The site on this Gfo/Idh/MocA family protein from Weissella cibaria poses a problem of mixed chemistry. Acidic and polar loops lie beside helices bearing small and aliphatic side chains, with histidines at the junction. A binder must replace the water around the polar groups while also fitting the nonpolar surface. Ours is a nanobody, numbered sequentially along its chain, as is the target. The structures, and every verdict on whether a change helps binding, hurts it or leaves it alone, come from computation rather than measurement.

Target: MSLNWGIIGTGTIANEMAASLLAHQQPAMAVTARDQAKLTAFAEQYQIPKTYETVADLFADETIDAVYIATPHNTHFDFIKQALAHHKHVLAEKAITVSNEEYTIVRKLAQDAGLVLLEAMTPVHMPLFKRLRELINQGSLGQIKVINTTFGSHKPYDPKNRFLNLI

Starting nanobody: QVQLQESGGGLVQAGGSLRLSCTYSGQISGIYRLGWFRQAPGKERETVATIMRLIDDTQYADAVKGRFTISRDNAKDTVYLEMNSLKPEDTAVYYCASRSRRRGGAEYDNWGQGTQVTVSS

Here is the predicted structure of the unmutated complex.
Amino acid sequence: MSLNWGIIGTGTIANEMAASLLAHQQPAMAVTARDQAKLTAFAEQYQIPKTYETVADLFADETIDAVYIATPHNTHFDFIKQALAHHKHVLAEKAITVSNEEYTIVRKLAQDAGLVLLEAMTPVHMPLFKRLRELINQGSLGQIKVINTTFGSHKPYDPKNRFLNLI
Amino acid sequence: QVQLQESGGGLVQAGGSLRLSCTYSGQISGIYRLGWFRQAPGKERETVATIMRLIDDTQYADAVKGRFTISRDNAKDTVYLEMNSLKPEDTAVYYCASRSRRRGGAEYDNWGQGTQVTVSS
């Protein structure tokens, strides 16, 4: 089962991710960014069918399963919270949060919502995307599983697979 | 399973106010939205108001906009309906319900037993 991705941001790292998704024949479903002037060209370049004026509109789209957050790090805490509140899996660029308190909050939200929250470590985006897709695809059709994953800019965290059937 | 229990119904005069409460428990991590619904005798059940569990994203039926307010207190796992300027046509059994996120569907899948609200003229 493929994931419908939303991309937040149109900078260099977002271009790399969007190009990688397209090259694997799994283009992102939606994109939004603060620079609306570049948004249409970005979507056309990477065959992304939906553009949104705001992150809130993208998060409200229930057809989007996961979001890739590639905006400045000071936006991460708010965007991660909103995405998880809308029950979307999150892949966020480093640094995932600016403080330990923020990290604790978003980790608990992901656990409480039964969702995956991963930090993307530059430059190895494709292994993380493929790994996340593999972990989610190992579940049954229509099930969402909780996966404890490596968080952190400083310490490796040994991921533990925990699965909850939400049906 | 999610269990939902309504309270706060009763008899009130037209123009009056009432506050309904719904406490939810069980496997609450899967709850995407909570809502209040009502059914008057001989009528179909209708949406009154809904709210996301984790943030203040609300929706209201046109008939209650400006008179009713839905809110949540996640510390108490409780959702409220403040009903002001009540009218006789607001008379109904009020139900609390919850739903999970799904593609292609927005059906509420867990329901409380309901609480009666009666508005007299």

In the starting model, the nanobody's Y32 (CDR1) lies against target H86 and H87, while M52, L54 and I55 (CDR2) gather around target A85. In CDR3, R99 pairs with target E62, and R101 and R103 with target D65. All changes are to the nanobody, and each design is built on the running best, initially this starting sequence.

## Design 1: Y32R/L54N

With Y32R/L54N, predicted affinity falls sharply. Originally, Y32 hydrogen-bonds to target H86 and rests against both histidines, while L54 covers target A85. The variant cannot be placed reliably, so its contacts are unknown. Losing an aromatic ring and making a nonpolar contact polar could each be costly.

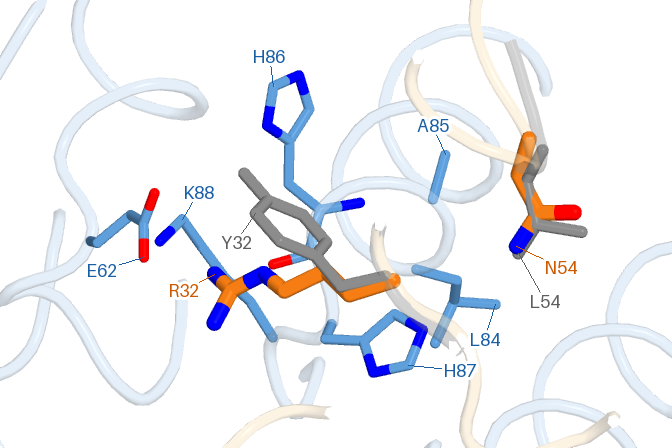
Y32R/L54N laid onto the earlier pose near target A85, H86 and H87, with old side chains gray, new ones orange and target residues blue. Dashes in these pictures mark polar contacts in a single prediction; the discussion ignores those that don't recur across predictions.

## Design 2: R99T/R101F

R99T/R101F comes out behind in the prediction. Besides the arginines' salt bridges to target E62 and D65, it gives up R101's hydrogen bonds to the backbone of target E62 and I64. No dependable pose emerges, but neither replacement offers a positive charge to this acidic loop.

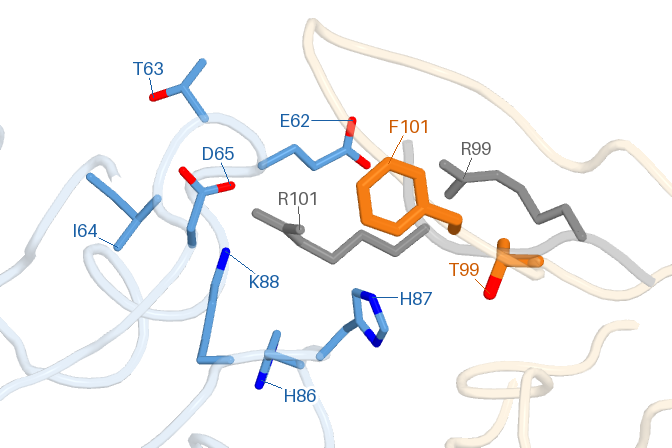
R99T/R101F beside target E62, I64 and D65.

## Design 3: S29K/Y32R

S29K/Y32R is predicted to diminish binding. S29 in CDR1 only grazes target H87, D112 and A113, and the unresolved pose cannot show whether lysine reaches D112. Y32R is shared with design 1, which casts suspicion on losing the tyrosine without isolating it.

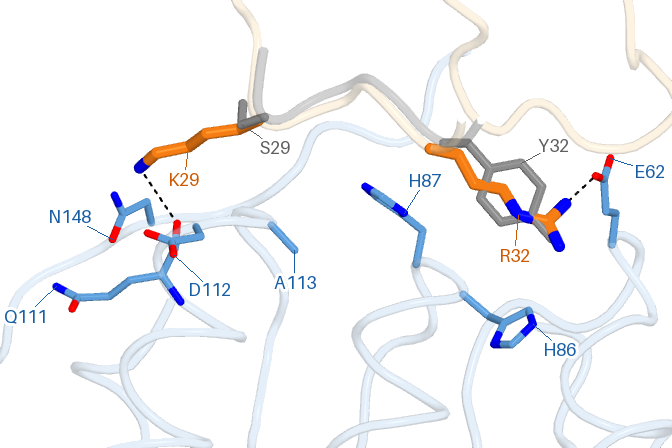
S29K/Y32R with target H86, H87, D112 and A113.

## Design 4: L54I/R99T

L54I/R99T comes out far behind in the prediction, with no trustworthy placement. Isoleucine moves the branch point of the side chain facing target A85, and threonine cannot form R99's salt bridge to target E62. Either could contribute.

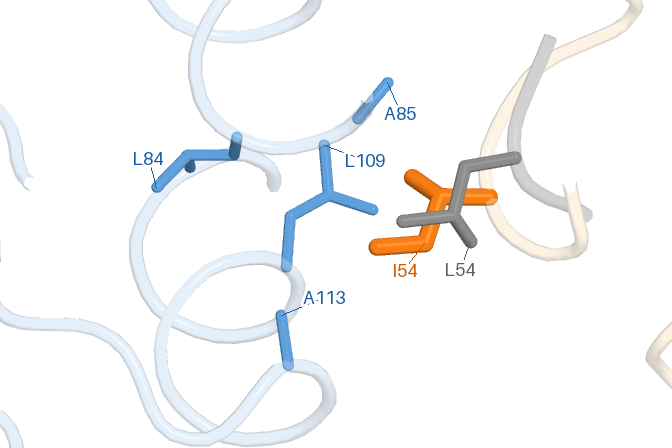
L54I near target L84, A85 and L109.

## Design 5: G30R/Y108W

G30R/Y108W is predicted to boost binding substantially. Position 30 in CDR1 merely brushes target H87 before and after, and position 108 in CDR3 makes no lasting contact with either ring. Elsewhere, S29 settles against target A113 and R103 against target T63. The changes may influence loop shape, though direct contacts do not explain the gain. Both are carried forward in the new running best.

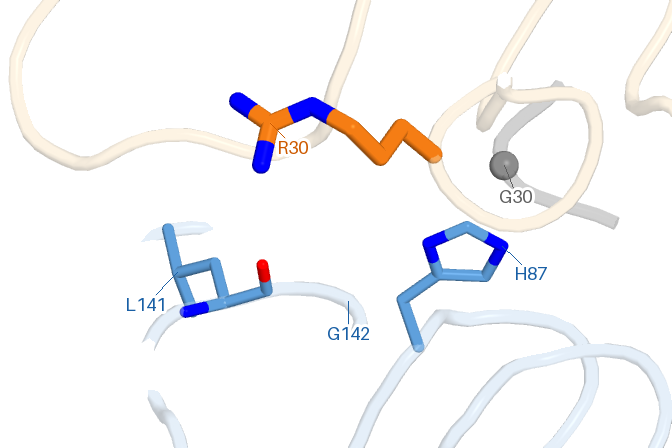
G30R near target H87, L141 and G142.

## Design 6: L54Y/R102H

L54Y/R102H leaves predicted affinity about level. Tyrosine keeps the contact with target A85 and extends to L109, while position 102 in CDR3 still only skims target E62. However, Y32 loses its hydrogen bond to target H86, and R103 leaves target T63. Gains and losses may cancel, and design 5 remains the running best.

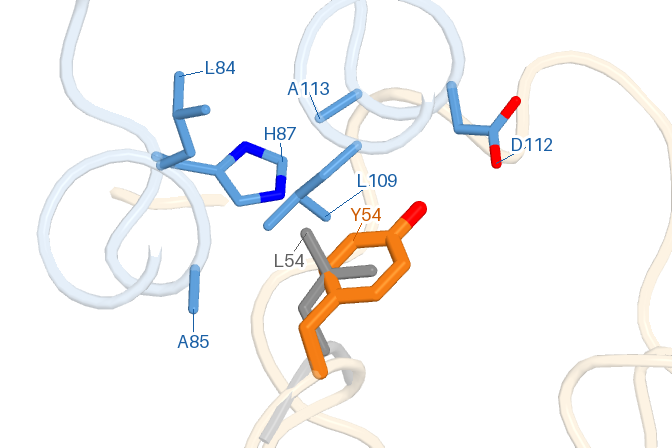
L54Y beside target A85 and L109.

## Design 7: Y32S/R103Y

Predicted affinity falls steeply with Y32S/R103Y. In the running best, Y32 nestles among target E62, H86 and H87, while R103 pairs with target D65, touches M1 and T63, and hydrogen-bonds to the S2 backbone. The new pose is uncertain, but serine is probably too small for the first role, and tyrosine lacks the charge for the second.

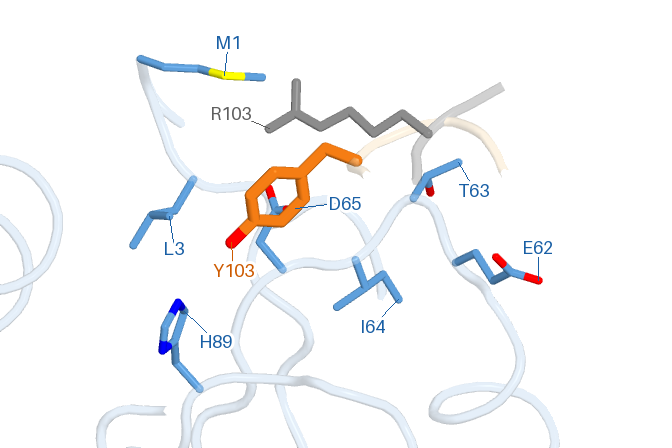
R103Y laid onto the earlier pose near target M1, T63 and D65.

## Design 8: R99N/R103F

R99N/R103F is predicted to diminish binding greatly. Neutral side chains replace partners of target E62 and D65, and phenylalanine cannot donate R103's hydrogen bond to target S2. Although no reliable complex is found, lost charge complementarity is a reasonable inference.

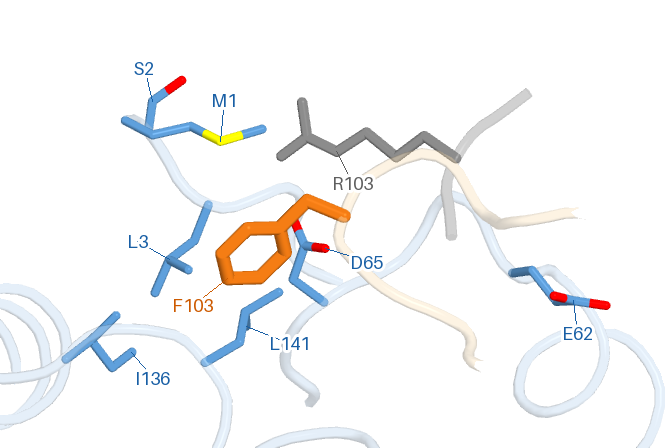
R103F laid onto the earlier pose near target S2, E62 and D65.

## Design 9: R30N/R99K

In the prediction, R30N/R99K comes out behind. Lysine preserves the salt bridge to target E62, and asparagine stays at the fringe of target H87. CDR3 contacts shift: R103 trades target T63 for L3, and the backbones of G104 and G105 hydrogen-bond to target D65 and E62, respectively. Meanwhile, R101 no longer rests against E62, nor S29 against target A113. Keeping the charge at 99 is not enough here, though the cost could lie at position 30.

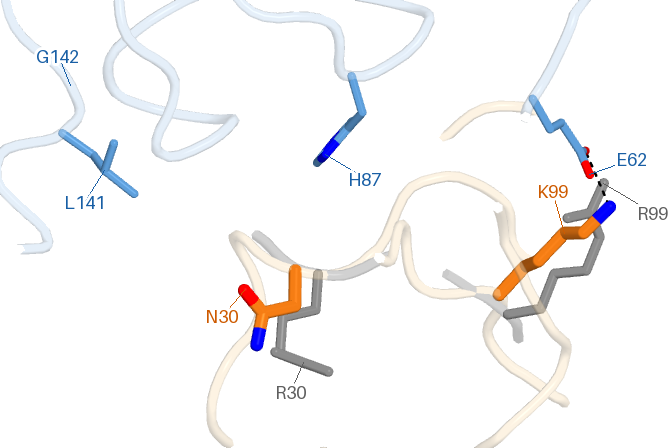
R30N/R99K with target E62 and H87.

## Design 10: M52V/L54I

With M52V/L54I, predicted affinity falls a long way. Methionine spans target A85 and H86, whereas the shorter valine reaches only A85. Isoleucine keeps A85 and adds target L109, but S29 loses target A113. Reach at position 52 may matter, as may fitting β-branched side chains into CDR2.

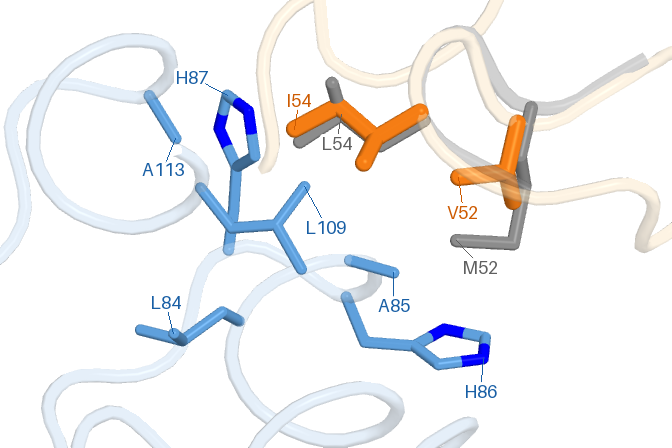
M52V/L54I against target A85, H86 and L109.

## Design 11: S29M/Y32Q

S29M/Y32Q lands far behind in the prediction. Glutamine still touches target H86 and H87, but lacks tyrosine's hydrogen bond to H86 and its contact with target E62. Methionine meets target D112 instead of A113, and R103 slips off target T63. A flexible amide seems a poor substitute for the ring, although S29M may share the blame.

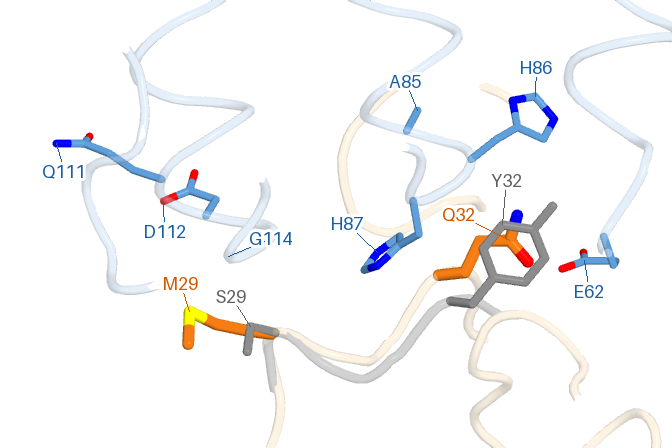
S29M/Y32Q among target E62, H86, H87 and D112.

## Design 12: L54Y/R102M

L54Y/R102M is predicted to diminish binding severely, and its placement is unclear. It differs from design 6 only in having methionine rather than histidine at 102, so methionine is the liability, at least alongside Y54. R102's faint contact with target E62 does not explain so large an effect.

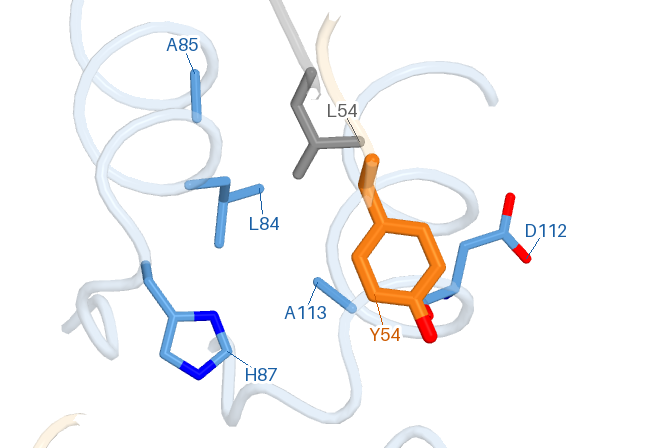
L54Y near target A85, H87 and A113.

## Design 13: R99W/R103Y

Predicted affinity falls markedly for R99W/R103Y, which yields no credible pose. As in design 8, the salt bridges from these positions to target E62 and D65 become impossible. These aromatic side chains can donate hydrogen bonds, but apparently cannot stand in for the cations.

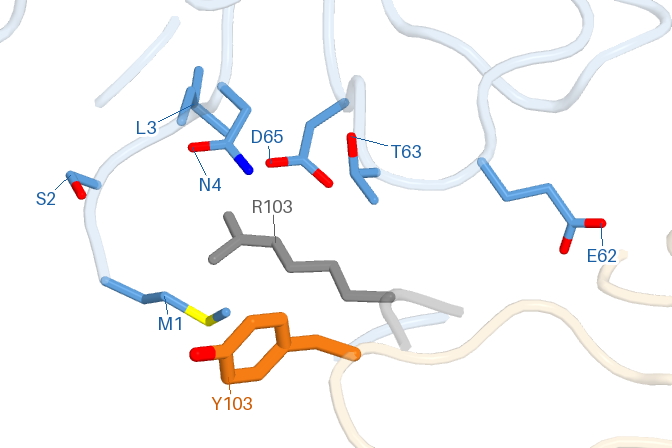
R103Y laid onto the earlier pose beside target S2, T63 and D65.

## Design 14: Y32S/S100Y

Y32S/S100Y comes out well behind in the prediction. It removes the ring from target H86 and H87 and adds one in CDR3, where S100 hardly meets target E62. The geometry is undetermined, but the added tyrosine evidently does not make up for the missing one, and may itself crowd the loop.

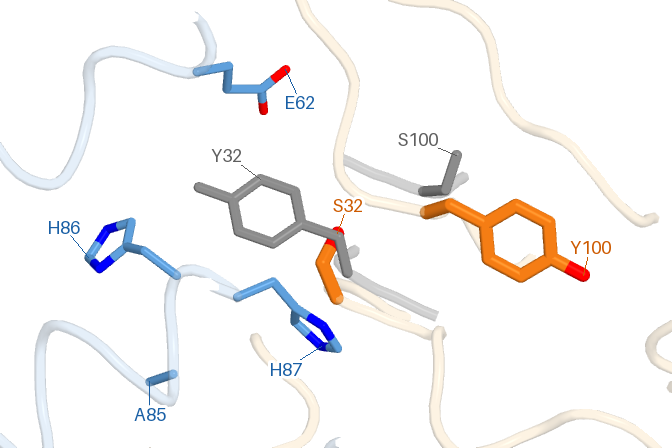
Y32S/S100Y near target E62, H86 and H87.

## Design 15: S29F/M52S

S29F/M52S brings a large fall in predicted affinity. A bulky ring replaces the serine against target A113, while a small polar residue replaces the methionine over target A85 and H86. Crowding at one site and a gap at the other are plausible, but there is no firm pose to check.

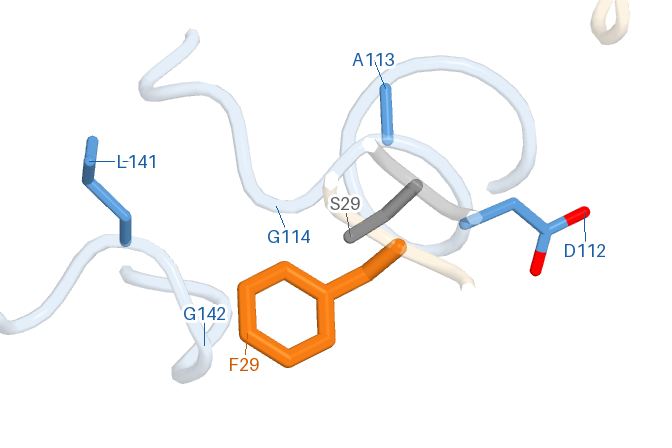
S29F beside target D112, A113 and G114.

## Design 16: Y32L/R101N

Y32L/R101N is predicted to diminish binding heavily, with no convincing arrangement of the complex. Leucine cannot hydrogen-bond to target H86. Asparagine removes a positive charge near target K88, but is neutral and probably too short to mimic R101, which pairs with target D65 and bonds to the backbone of E62, I64 and H87.

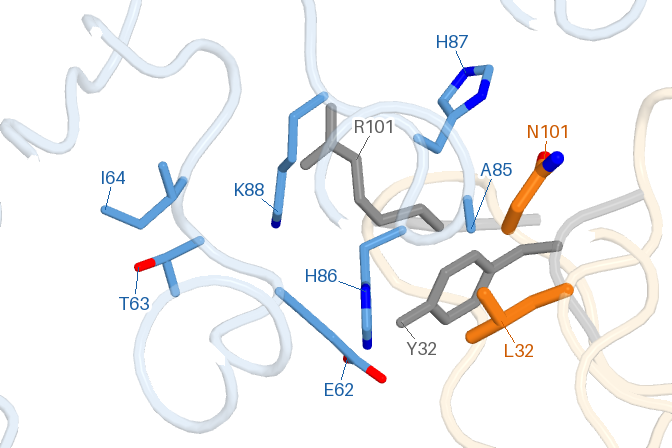
Y32L/R101N with target E62, I64, H86, H87 and K88.

## Design 17: R30Y/Y32F

The prediction puts R30Y/Y32F far behind and leaves its pose in doubt. Phenylalanine keeps the ring but lacks the hydroxyl for bonding to target H86. That loss may matter, but design 6 holds level without the bond, and replacing R30, despite its marginal contact with target H87, could also contribute.

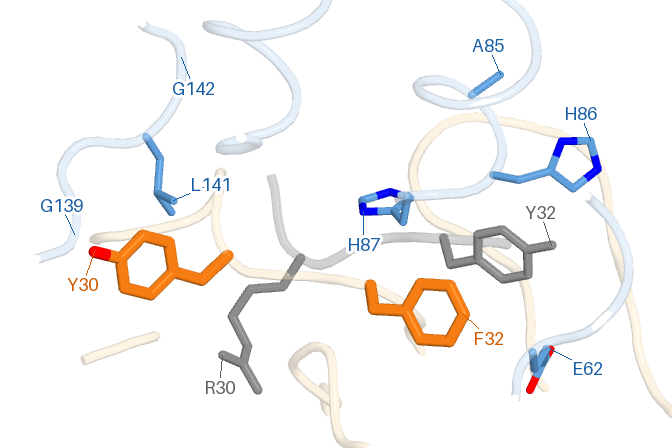
R30Y/Y32F near target E62, H86 and H87.

## Design 18: M52L/D57E

With M52L/D57E, predicted affinity rises sharply. Leucine retains methionine's contacts with target A85 and H86, unlike valine in design 10. Also in CDR2, D57 has no persistent target contact, whereas glutamate, one methylene longer, hydrogen-bonds to H86. That added reach and leucine's lower flexibility may both help, and their contributions cannot be separated. Both changes are kept.

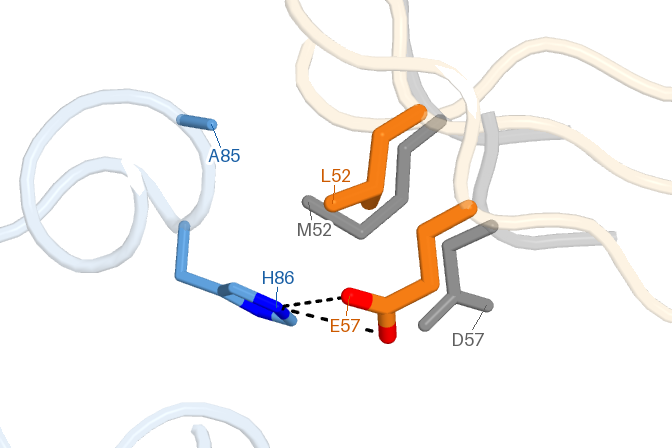
M52L/D57E against target A85 and H86.

## What this target wants

Design 18 is the best overall. It carries G30R/M52L/D57E/Y108W, has a confidently modelled interface, and comes out far ahead of the start in the prediction.

Final nanobody: QVQLQESGGGLVQAGGSLRLSCTYSGQISRIYRLGWFRQAPGKERETVATILRLIDETQYADAVKGRFTISRDNAKDTVYLEMNSLKPEDTAVYYCASRSRRRGGAEWDNWGQGTQVTVSS

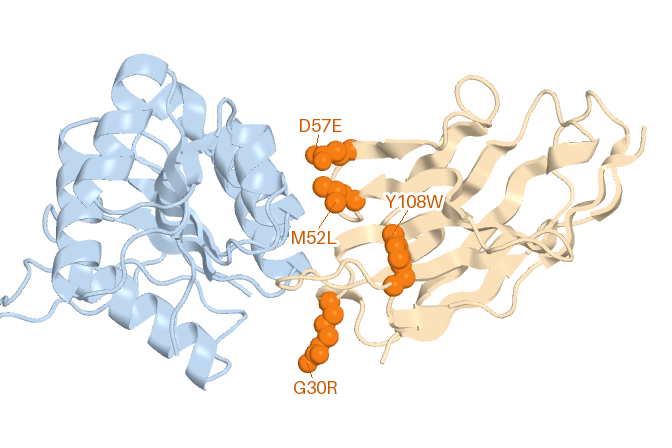
The final complex, with the target pale blue, the nanobody pale orange and side chains that differ from the start as orange spheres.

At the target's acidic loop, the predictions favor arginines at nanobody positions 99, 101 and 103, pairing with E62 and D65, with the latter two also bonding to target backbone. Around target H86 and H87, they favor tyrosine at 32 and a carboxylate long enough to reach H86 from 57. Over target A85, they favor nonpolar side chains: leucine at 52, reaching H86, and L54 beside the unvaried I55, with tyrosine tolerated at 54 in one pairing. Serine at 29 suits target A113, and R30 and W108 are worth keeping together, although their role is unexplained.

The predictions argue against neutralizing those CDR3 arginines, replacing Y32, shortening 52, enlarging 29 or placing methionine at 102. Because changes come in pairs, these preferences are inferences from patterns across designs, and actual binding remains untested.